# Nanobody variants against a bacterial alpha-D-phosphohexomutase C-terminal domain-containing protein

The target was a bacterial alpha-D-phosphohexomutase C-terminal domain-containing protein, or possibly one domain of it.

Target sequence: MLNYSLFPSSGEINSKLDHPKAAIDRVFLAYEAAAENIDYTDGISMEFADWRFNLRSSNTEPVVRLNVESRGDEALMQEKITAILALLRG

Starting nanobody, numbered sequentially: QLQLVESGGGLVQAGGSMRLSCAASGTIPDYRVGWHRQAPGKQRELVAKIMGATPKLDDSVKGRFTISRDNTKNTVYLQMNSLKVEDTAVYYCAALDKQLEAILYWGQGTQVTVSS

Folding the sequences together gives this model.
């Protein structure tokens, strides 16, 4: 309980994109090599030493949903959000 | 800003050897460079990378490919031996930004065609 404030989270960030699968593929290619773990249970989740993200697409709309979390580092989380959104817009 | 230029691709017979080069223009002191490939109709896949002091290669190319770096020439090499038809692909070098933990730069690609 005491450490919940140490795990900042972006919440869900939605992006309307012309080509959601291609956008997700761009992010996957960029981050795959450095990821410590990749999980496909709910879209794509990638874990790193101090942060993680999840990406998934809507089946009904051209929307990609992003979530980013970090280990107590708000600036790190914001940096990763900015970088991933830039890749999604491609 | 970093630019990556691959060279050394071409046509080779199965069982042959080929050396690819990835020359970087610009400063790359903290970048890690690796090789990806994309066969026709397939997704681009990681083939080899240098992480820290240890090269890491995909299981499909272990024992046949070697990755190395010449810091004095700012160039990374992929030595490919015992080539197979299934190694036919466009080969890309890519630079991973250490702080971003992501590939930030891609080369234009060089075609490798292995004929039987």
């Amino acid at each position: 309980m005491l450490n919940y404030s140490l795990f900042p989270s972006s919440g869900e960030i939605n992006s309307k994109l012309d080509h959601p699968k291609a956008a997700i593929d761009r992010v996957f290619l960029a981050y795959e090599a450095a990821a410590e773990n990749i999980d496909y249970t709910d879209g794509i989740s990638m874990e790193f030493a101090d942060w993680r993200f999840n990406l998934r697409s809507s089946n009904t709309e051209p929307v990609v949903r992003l979530n980013v979390e970090s280990r107590g580092d708000e600036a790190l989380m914001q940096e990763k959000i900015t970088a991933i959104l830039a890749l999604l817009r491609g | 800003q970093l630019q990556l230029v691959e060279s050394g691709g071409g046509l080779v017979q199965a069982g042959g050897s080929m050396r690819l080069s990835c020359a970087a223009s610009g400063t790359i002191p903290d970048y890690r460079v690796g090789w990806h490939r994309q066969a026709p109709g397939k997704q681009r896949e990681l083939v080899a990378k240098i992480m820290g002091a240890t090269p890491k290669l995909d299981d499909s190319v272990k024992g046949r490919f070697t990755i190395s770096r010449d810091n004095t020439k700012n160039t990374v090499y992929l030595q490919m031996n015992s080539l197979k038809v299934e190694d036919t692909a466009v080969y890309y070098c890519a630079a991973l930004d250490k702080q971003l933990e992501a590939i930030l730069y891609w080369g234009q690609g060089t075609q490798v065609t292995v004929s039987s």

Every structure and binding effect described here was predicted by computation, not measured.

## CDR1 and CDR3

The first mutant changed the binder's valine 33 to phenylalanine, in CDR1, and was disfavored by the calculation. Val33 had no stable contact with the target, yet with Phe33 the complex could not be modelled reliably. No lost contact explained this, and the starting design remained the reference, meaning the best design so far.

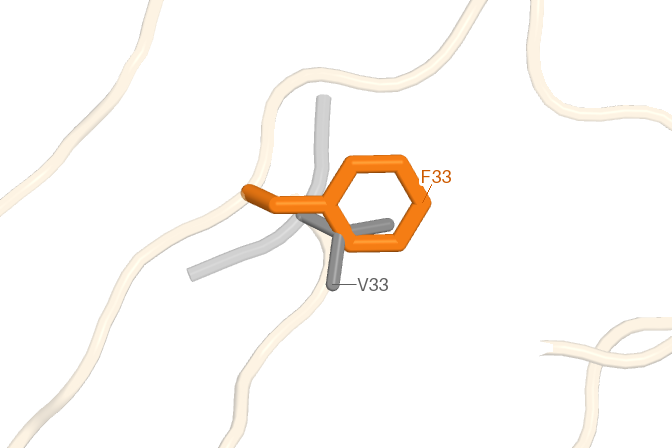
Valine 33 to phenylalanine, with the old side chain gray and the new one orange; target residues, blue in these close-ups, are too distant to appear here. Throughout, dashed lines are the polar contacts of just the one model drawn; some don't hold up in repeat predictions, and the text doesn't count them.

Alanine 102 to glutamate, in CDR3, was also disfavored. The alanine methyl had rested against the target's helical residues Ala30 and Tyr31, and the mutant had no dependable placement. A longer, charged side chain probably suited this small nonpolar contact poorly.

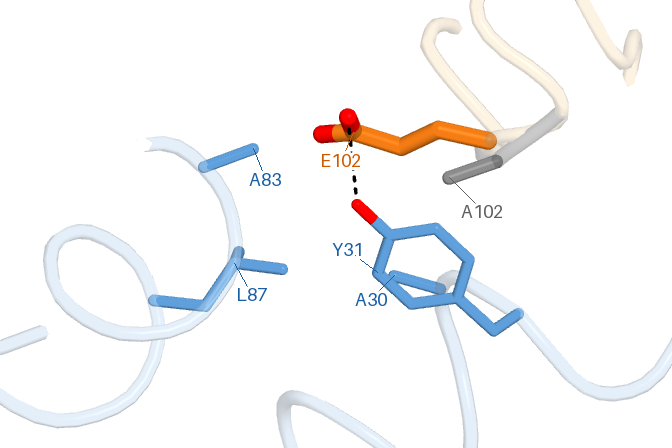
Alanine 102 to glutamate, with target Ala30, Tyr31, Ala83 and Leu87.

## CDR2 and the target's Ala33

Changing lysine 49 to methionine was strongly favored by the calculation, and this mutant became the reference. Lys49 had hydrogen-bonded to the backbone of target Ala33. Met49 packed against that alanine instead, while the binder's Lys56 took over the hydrogen bond. The likely benefit was a nonpolar contact gained without leaving the backbone unpaired.

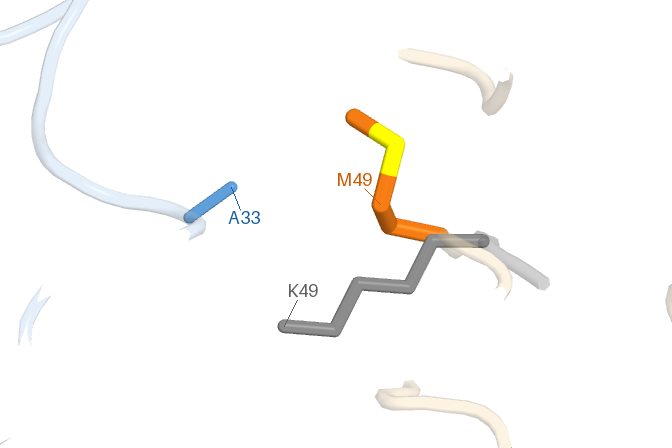
Lysine 49 to methionine, beside target Ala33.

The calculation strongly disfavored the next edit, methionine 49 to valine. Where methionine had lain against target Ala33, the shorter, branched valine only grazed it. Being hydrophobic was apparently not enough without the reach, and Met49 stayed.

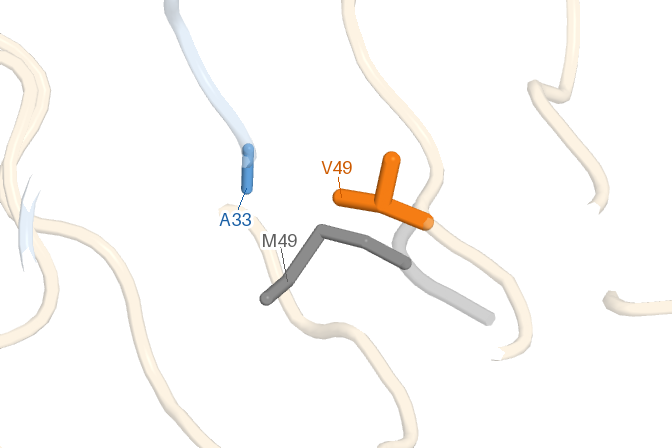
Methionine 49 to valine, beside target Ala33.

## CDR3 against the target's helices

Leucine 100 to tryptophan was heavily disfavored. Leu100 had packed against target Glu79 and Ala83, with its backbone hydrogen-bonded to target Lys80. No trustworthy complex emerged with tryptophan, perhaps because the indole was too large for this patch of helix.

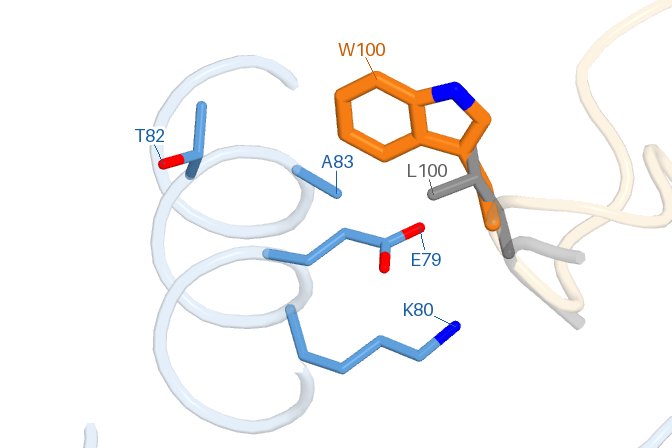
Leucine 100 to tryptophan, with target Glu79, Lys80, Thr82 and Ala83.

The mutant carrying isoleucine 103 to arginine was strongly disfavored as well. Ile103 had held target Ala30 through both packing and a hydrogen bond between the two backbones, whereas the mutant's position on the target was uncertain. Arginine can make the same backbone bond, so its long, charged side chain was the likelier problem.

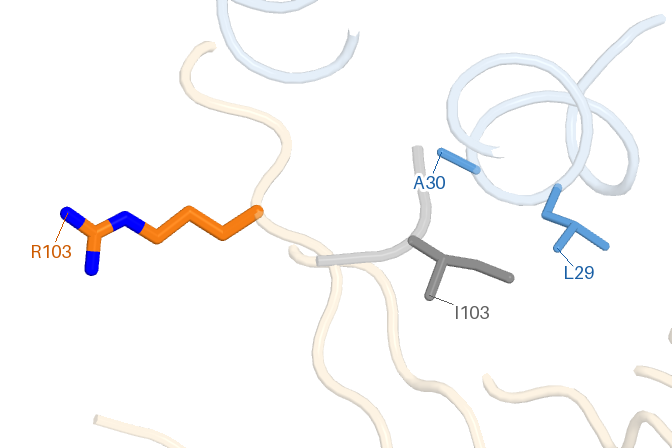
Isoleucine 103 to arginine, overlaid on the reference pose, with target Leu29 and Ala30.

With glutamate 101 to methionine, the design was disfavored by a wide margin. Glu101 had engaged the target by packing against Phe48, hydrogen-bonding to Trp51 and forming a salt bridge with Lys80. Methionine gave no reliable complex, presumably because it could not replace the carboxylate's polar interactions.

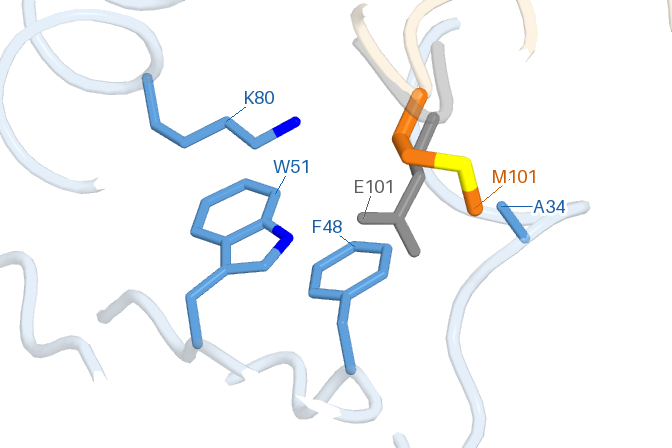
Glutamate 101 to methionine, overlaid on the reference pose, with target Ala34, Phe48, Trp51 and Lys80.

## Around the three CDR loops

In CDR2, methionine 51 to tryptophan was strongly disfavored by the calculation. Both side chains packed against target Ala34, so the contacts did not account for the difference. The rigid ring may have been harder to accommodate than flexible methionine.

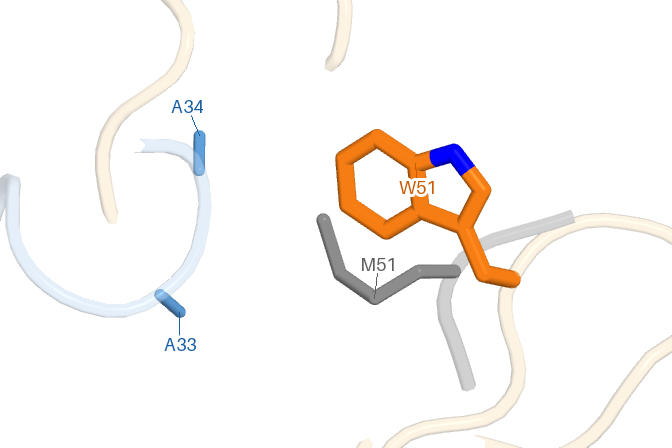
Methionine 51 to tryptophan, with target Ala33 and Ala34.

In CDR1, proline 29 to aspartate was favored, and it joined Met49 in the new reference. Neither residue touched the target consistently, which left no direct explanation. An effect on the loop's flexibility or the binder's charge was possible.

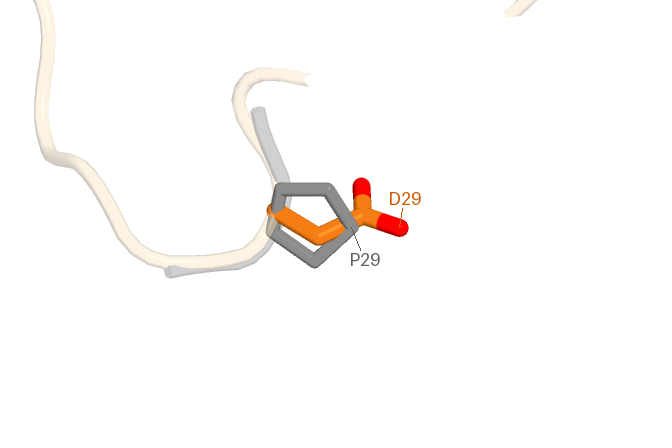
Proline 29 to aspartate, with no target residue near enough to draw.

Leucine 104 to alanine, in CDR3, was neither favored nor disfavored and was not carried forward. Neither side chain made a lasting target contact. Elsewhere, the binder's Gln99 lost its backbone hydrogen bond to target Lys80, and its Leu100 came away from target Ala83, apparently at little net cost.

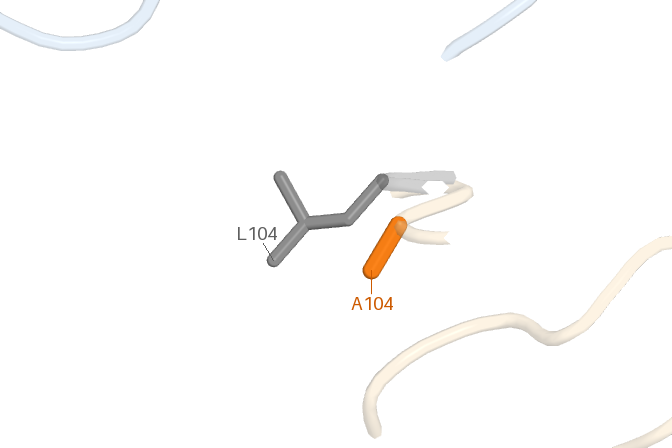
Leucine 104 to alanine, with no target residue within drawing range.

## CDR3 from the target's Glu79 to its Tyr31

The calculation favored glutamine 99 to arginine, which was added to the reference. Gln99 had offered only a backbone hydrogen bond to target Lys80. Arg99 kept it, packed against target Leu76 and formed a salt bridge with target Glu79, while the binder's Leu100 shifted its packing from target Ala83 to Glu79. Arginine plausibly suited this helix by presenting a long aliphatic stem to the leucine and a positive tip to the glutamate.

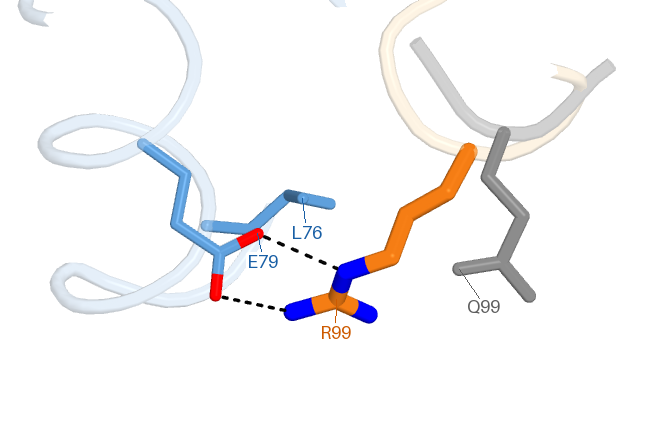
Glutamine 99 to arginine, with target Leu76 and Glu79.

Leucine 100 to tyrosine was disfavored against this reference. Tyr100 made a backbone hydrogen bond to target Lys80 but gave up leucine's packing against target Glu79. The binder also lost the Arg99 backbone bond to Lys80, along with the packing of its Ile103 and Trp106 against target Ala30 and Leu29, respectively. Such scattered losses suggested that the ring had shifted how the whole loop sat.

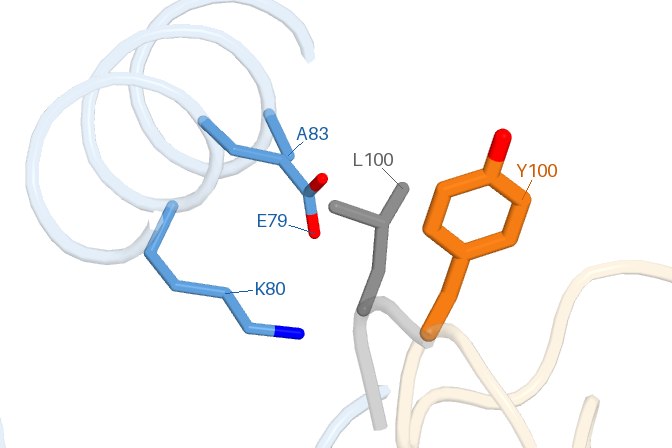
Leucine 100 to tyrosine, with target Glu79, Lys80 and Ala83.

Changing alanine 102 to proline was strongly disfavored. Ala102 sat against target Tyr31 in the reference, and the proline mutant could not be placed with confidence. Proline restricts the backbone and removes its amide hydrogen, either of which could have disturbed the stretch between the binder's Glu101 and Ile103.

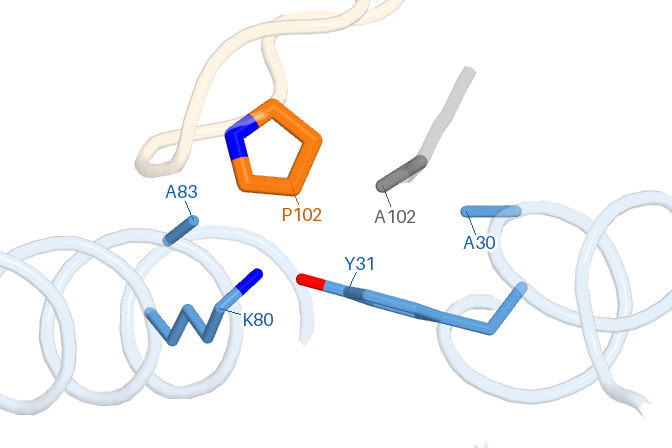
Alanine 102 to proline, overlaid on the reference pose, with target Ala30, Tyr31, Lys80 and Ala83.

At the same position, alanine 102 to glycine was also heavily disfavored. Glycine removed the methyl that had met target Tyr31, and again no convincing complex resulted. Smallness alone seemed insufficient, perhaps because alanine both filled the space and steadied the loop.

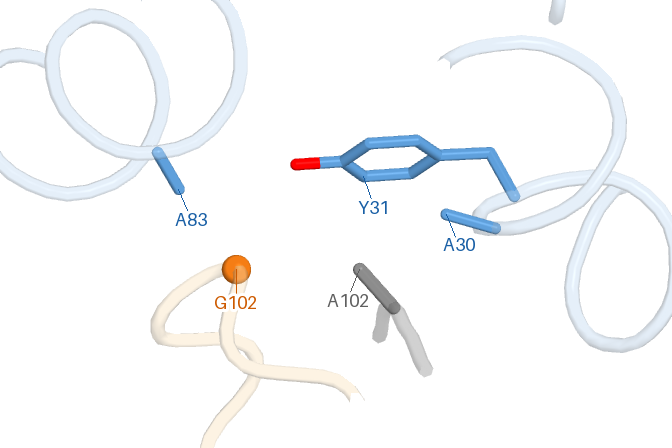
Alanine 102 to glycine, overlaid on the reference pose, with target Ala30, Tyr31 and Ala83.

The charge reversal of arginine 99 to aspartate was strongly disfavored by the calculation. The backbone bond to target Lys80 survived, but the packing against target Leu76 and the salt bridge with target Glu79 did not. Aspartate was probably too short for the leucine and repelled by the glutamate.

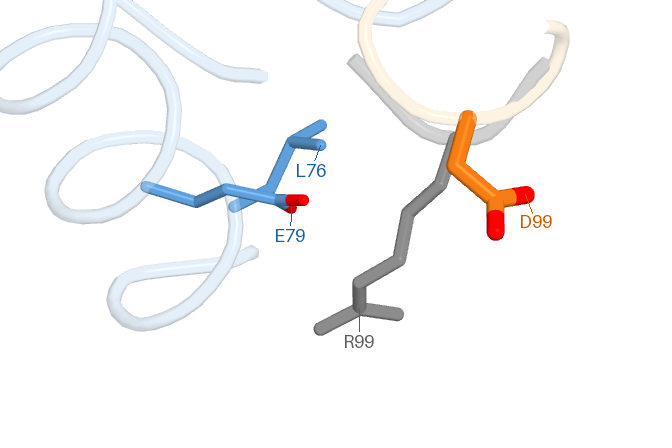
Arginine 99 to aspartate, with target Leu76 and Glu79.

Arginine 99 to tyrosine was disfavored by a large margin too. On the target, Tyr99 packed against Leu76 and Glu79, hydrogen-bonded to Glu79 and kept the backbone bond to Lys80, although the binder's Leu100 lost its own contact with Glu79. With so much retained, the result suggested that a neutral hydrogen bond was a poor substitute for the charge pair.

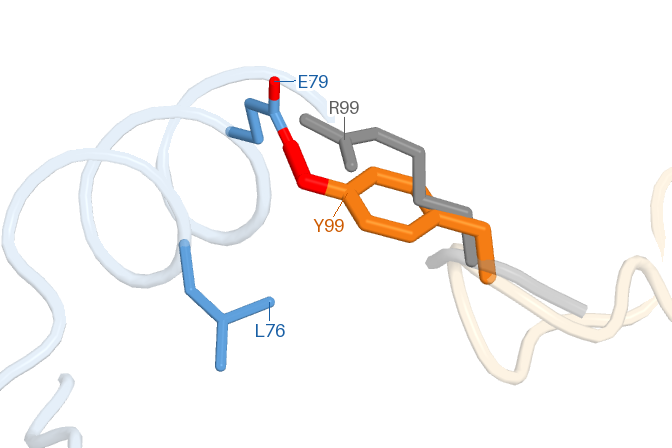
Arginine 99 to tyrosine, with target Leu76 and Glu79.

The next mutant, leucine 100 to threonine, was strongly disfavored. Thr100 lost the packing against target Glu79 and took over the backbone bond to target Lys80 from the binder's Arg99. The binder's Lys56 gained packing against target Ala33 and a hydrogen bond to the backbone of target Ala35, but these did not compensate. A small polar residue probably could not supply leucine's nonpolar surface.

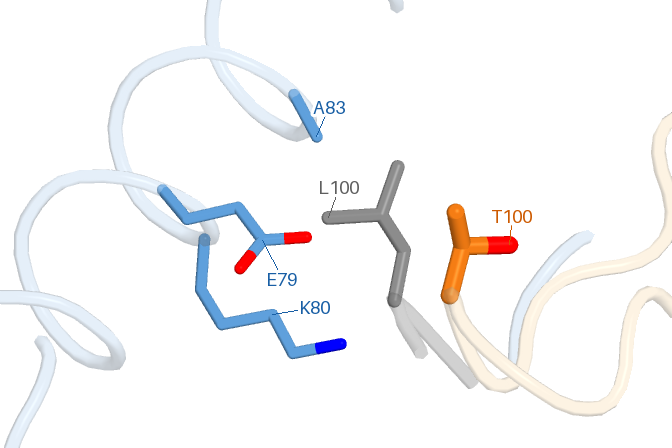
Leucine 100 to threonine, with target Glu79, Lys80 and Ala83.

Glutamate 101 to proline was heavily disfavored by the calculation. Glutamate's contacts with target Phe48, Trp51 and Lys80 gave way to an unreliable model of the complex. As with methionine, the missing carboxylate was a likely cause, here possibly compounded by a constrained backbone.

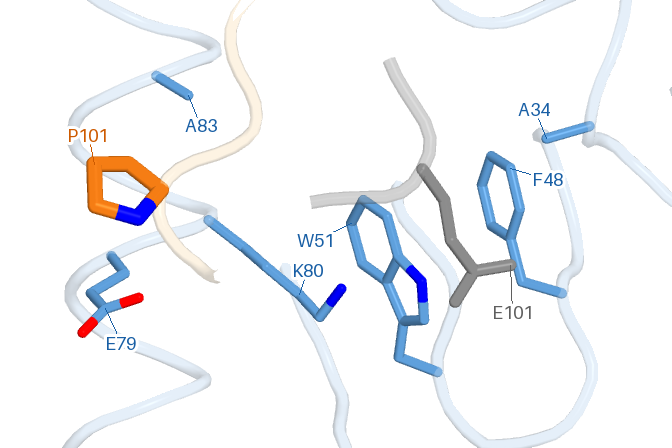
Glutamate 101 to proline, overlaid on the reference pose, with target residues including Phe48, Trp51 and Lys80.

Alanine 102 to tryptophan was strongly disfavored, leaving the reference unchanged. With an indole replacing the methyl against target Tyr31, the binder found no well-defined placement. Taken with glutamate, proline and glycine, this pointed to a site closely matched to alanine.

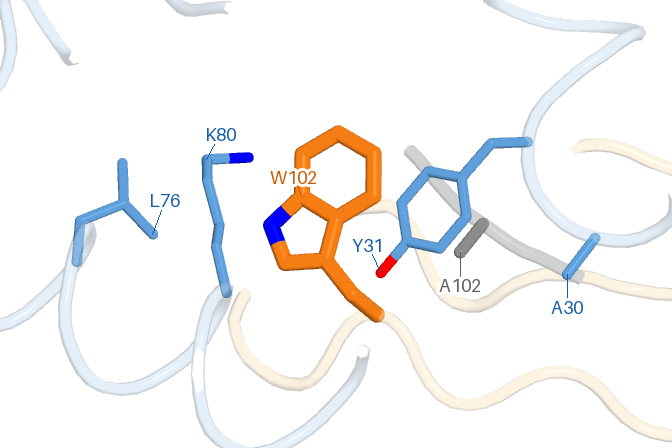
Alanine 102 to tryptophan, overlaid on the reference pose, with target Ala30, Tyr31, Leu76 and Lys80.

## The whole interface

The best design combined lysine 49 to methionine, proline 29 to aspartate and glutamine 99 to arginine. The calculation strongly favored it over the start, and its interface was predicted with confidence.

Final sequence: QLQLVESGGGLVQAGGSMRLSCAASGTIDDYRVGWHRQAPGKQRELVAMIMGATPKLDDSVKGRFTISRDNTKNTVYLQMNSLKVEDTAVYYCAALDKRLEAILYWGQGTQVTVSS

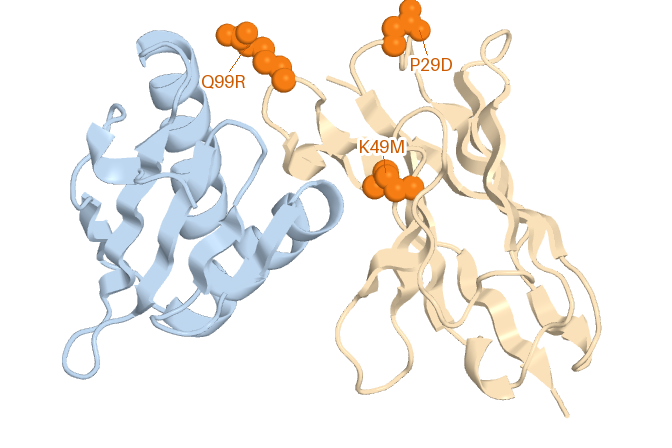
The final complex, with the target pale blue, the binder pale orange and the side chains that differ from the start as orange spheres.

CDR3 carried most of the modelled interface. The predictions favored a long, positive side chain at binder position 99 for target Leu76 and Glu79, a medium-sized aliphatic one at 100, and glutamate at 101 for target Phe48, Trp51 and Lys80. They preferred alanine at 102 against target Tyr31, and isoleucine over arginine at 103, where the backbone paired with target Ala30.

Around target Ala33, they favored the long, flexible, nonpolar Met49, accompanied by packing from the binder's Leu46 and a hydrogen bond from its Lys56. The binder's framework residues Arg44 and Trp106 covered target Leu29, and its Leu96 met target Ala34, though of this group only position 49 was varied. Aspartate at binder position 29 was favored without a steady contact.

The predictions argued against large aromatic rings at binder positions 33, 51, 99, 100 and 102, against short side chains at 49 and 100, and against a negative charge at 99. They also favored leaving Glu101, Ala102 and Ile103 alone, since every replacement tried there left the complex without a reliable model.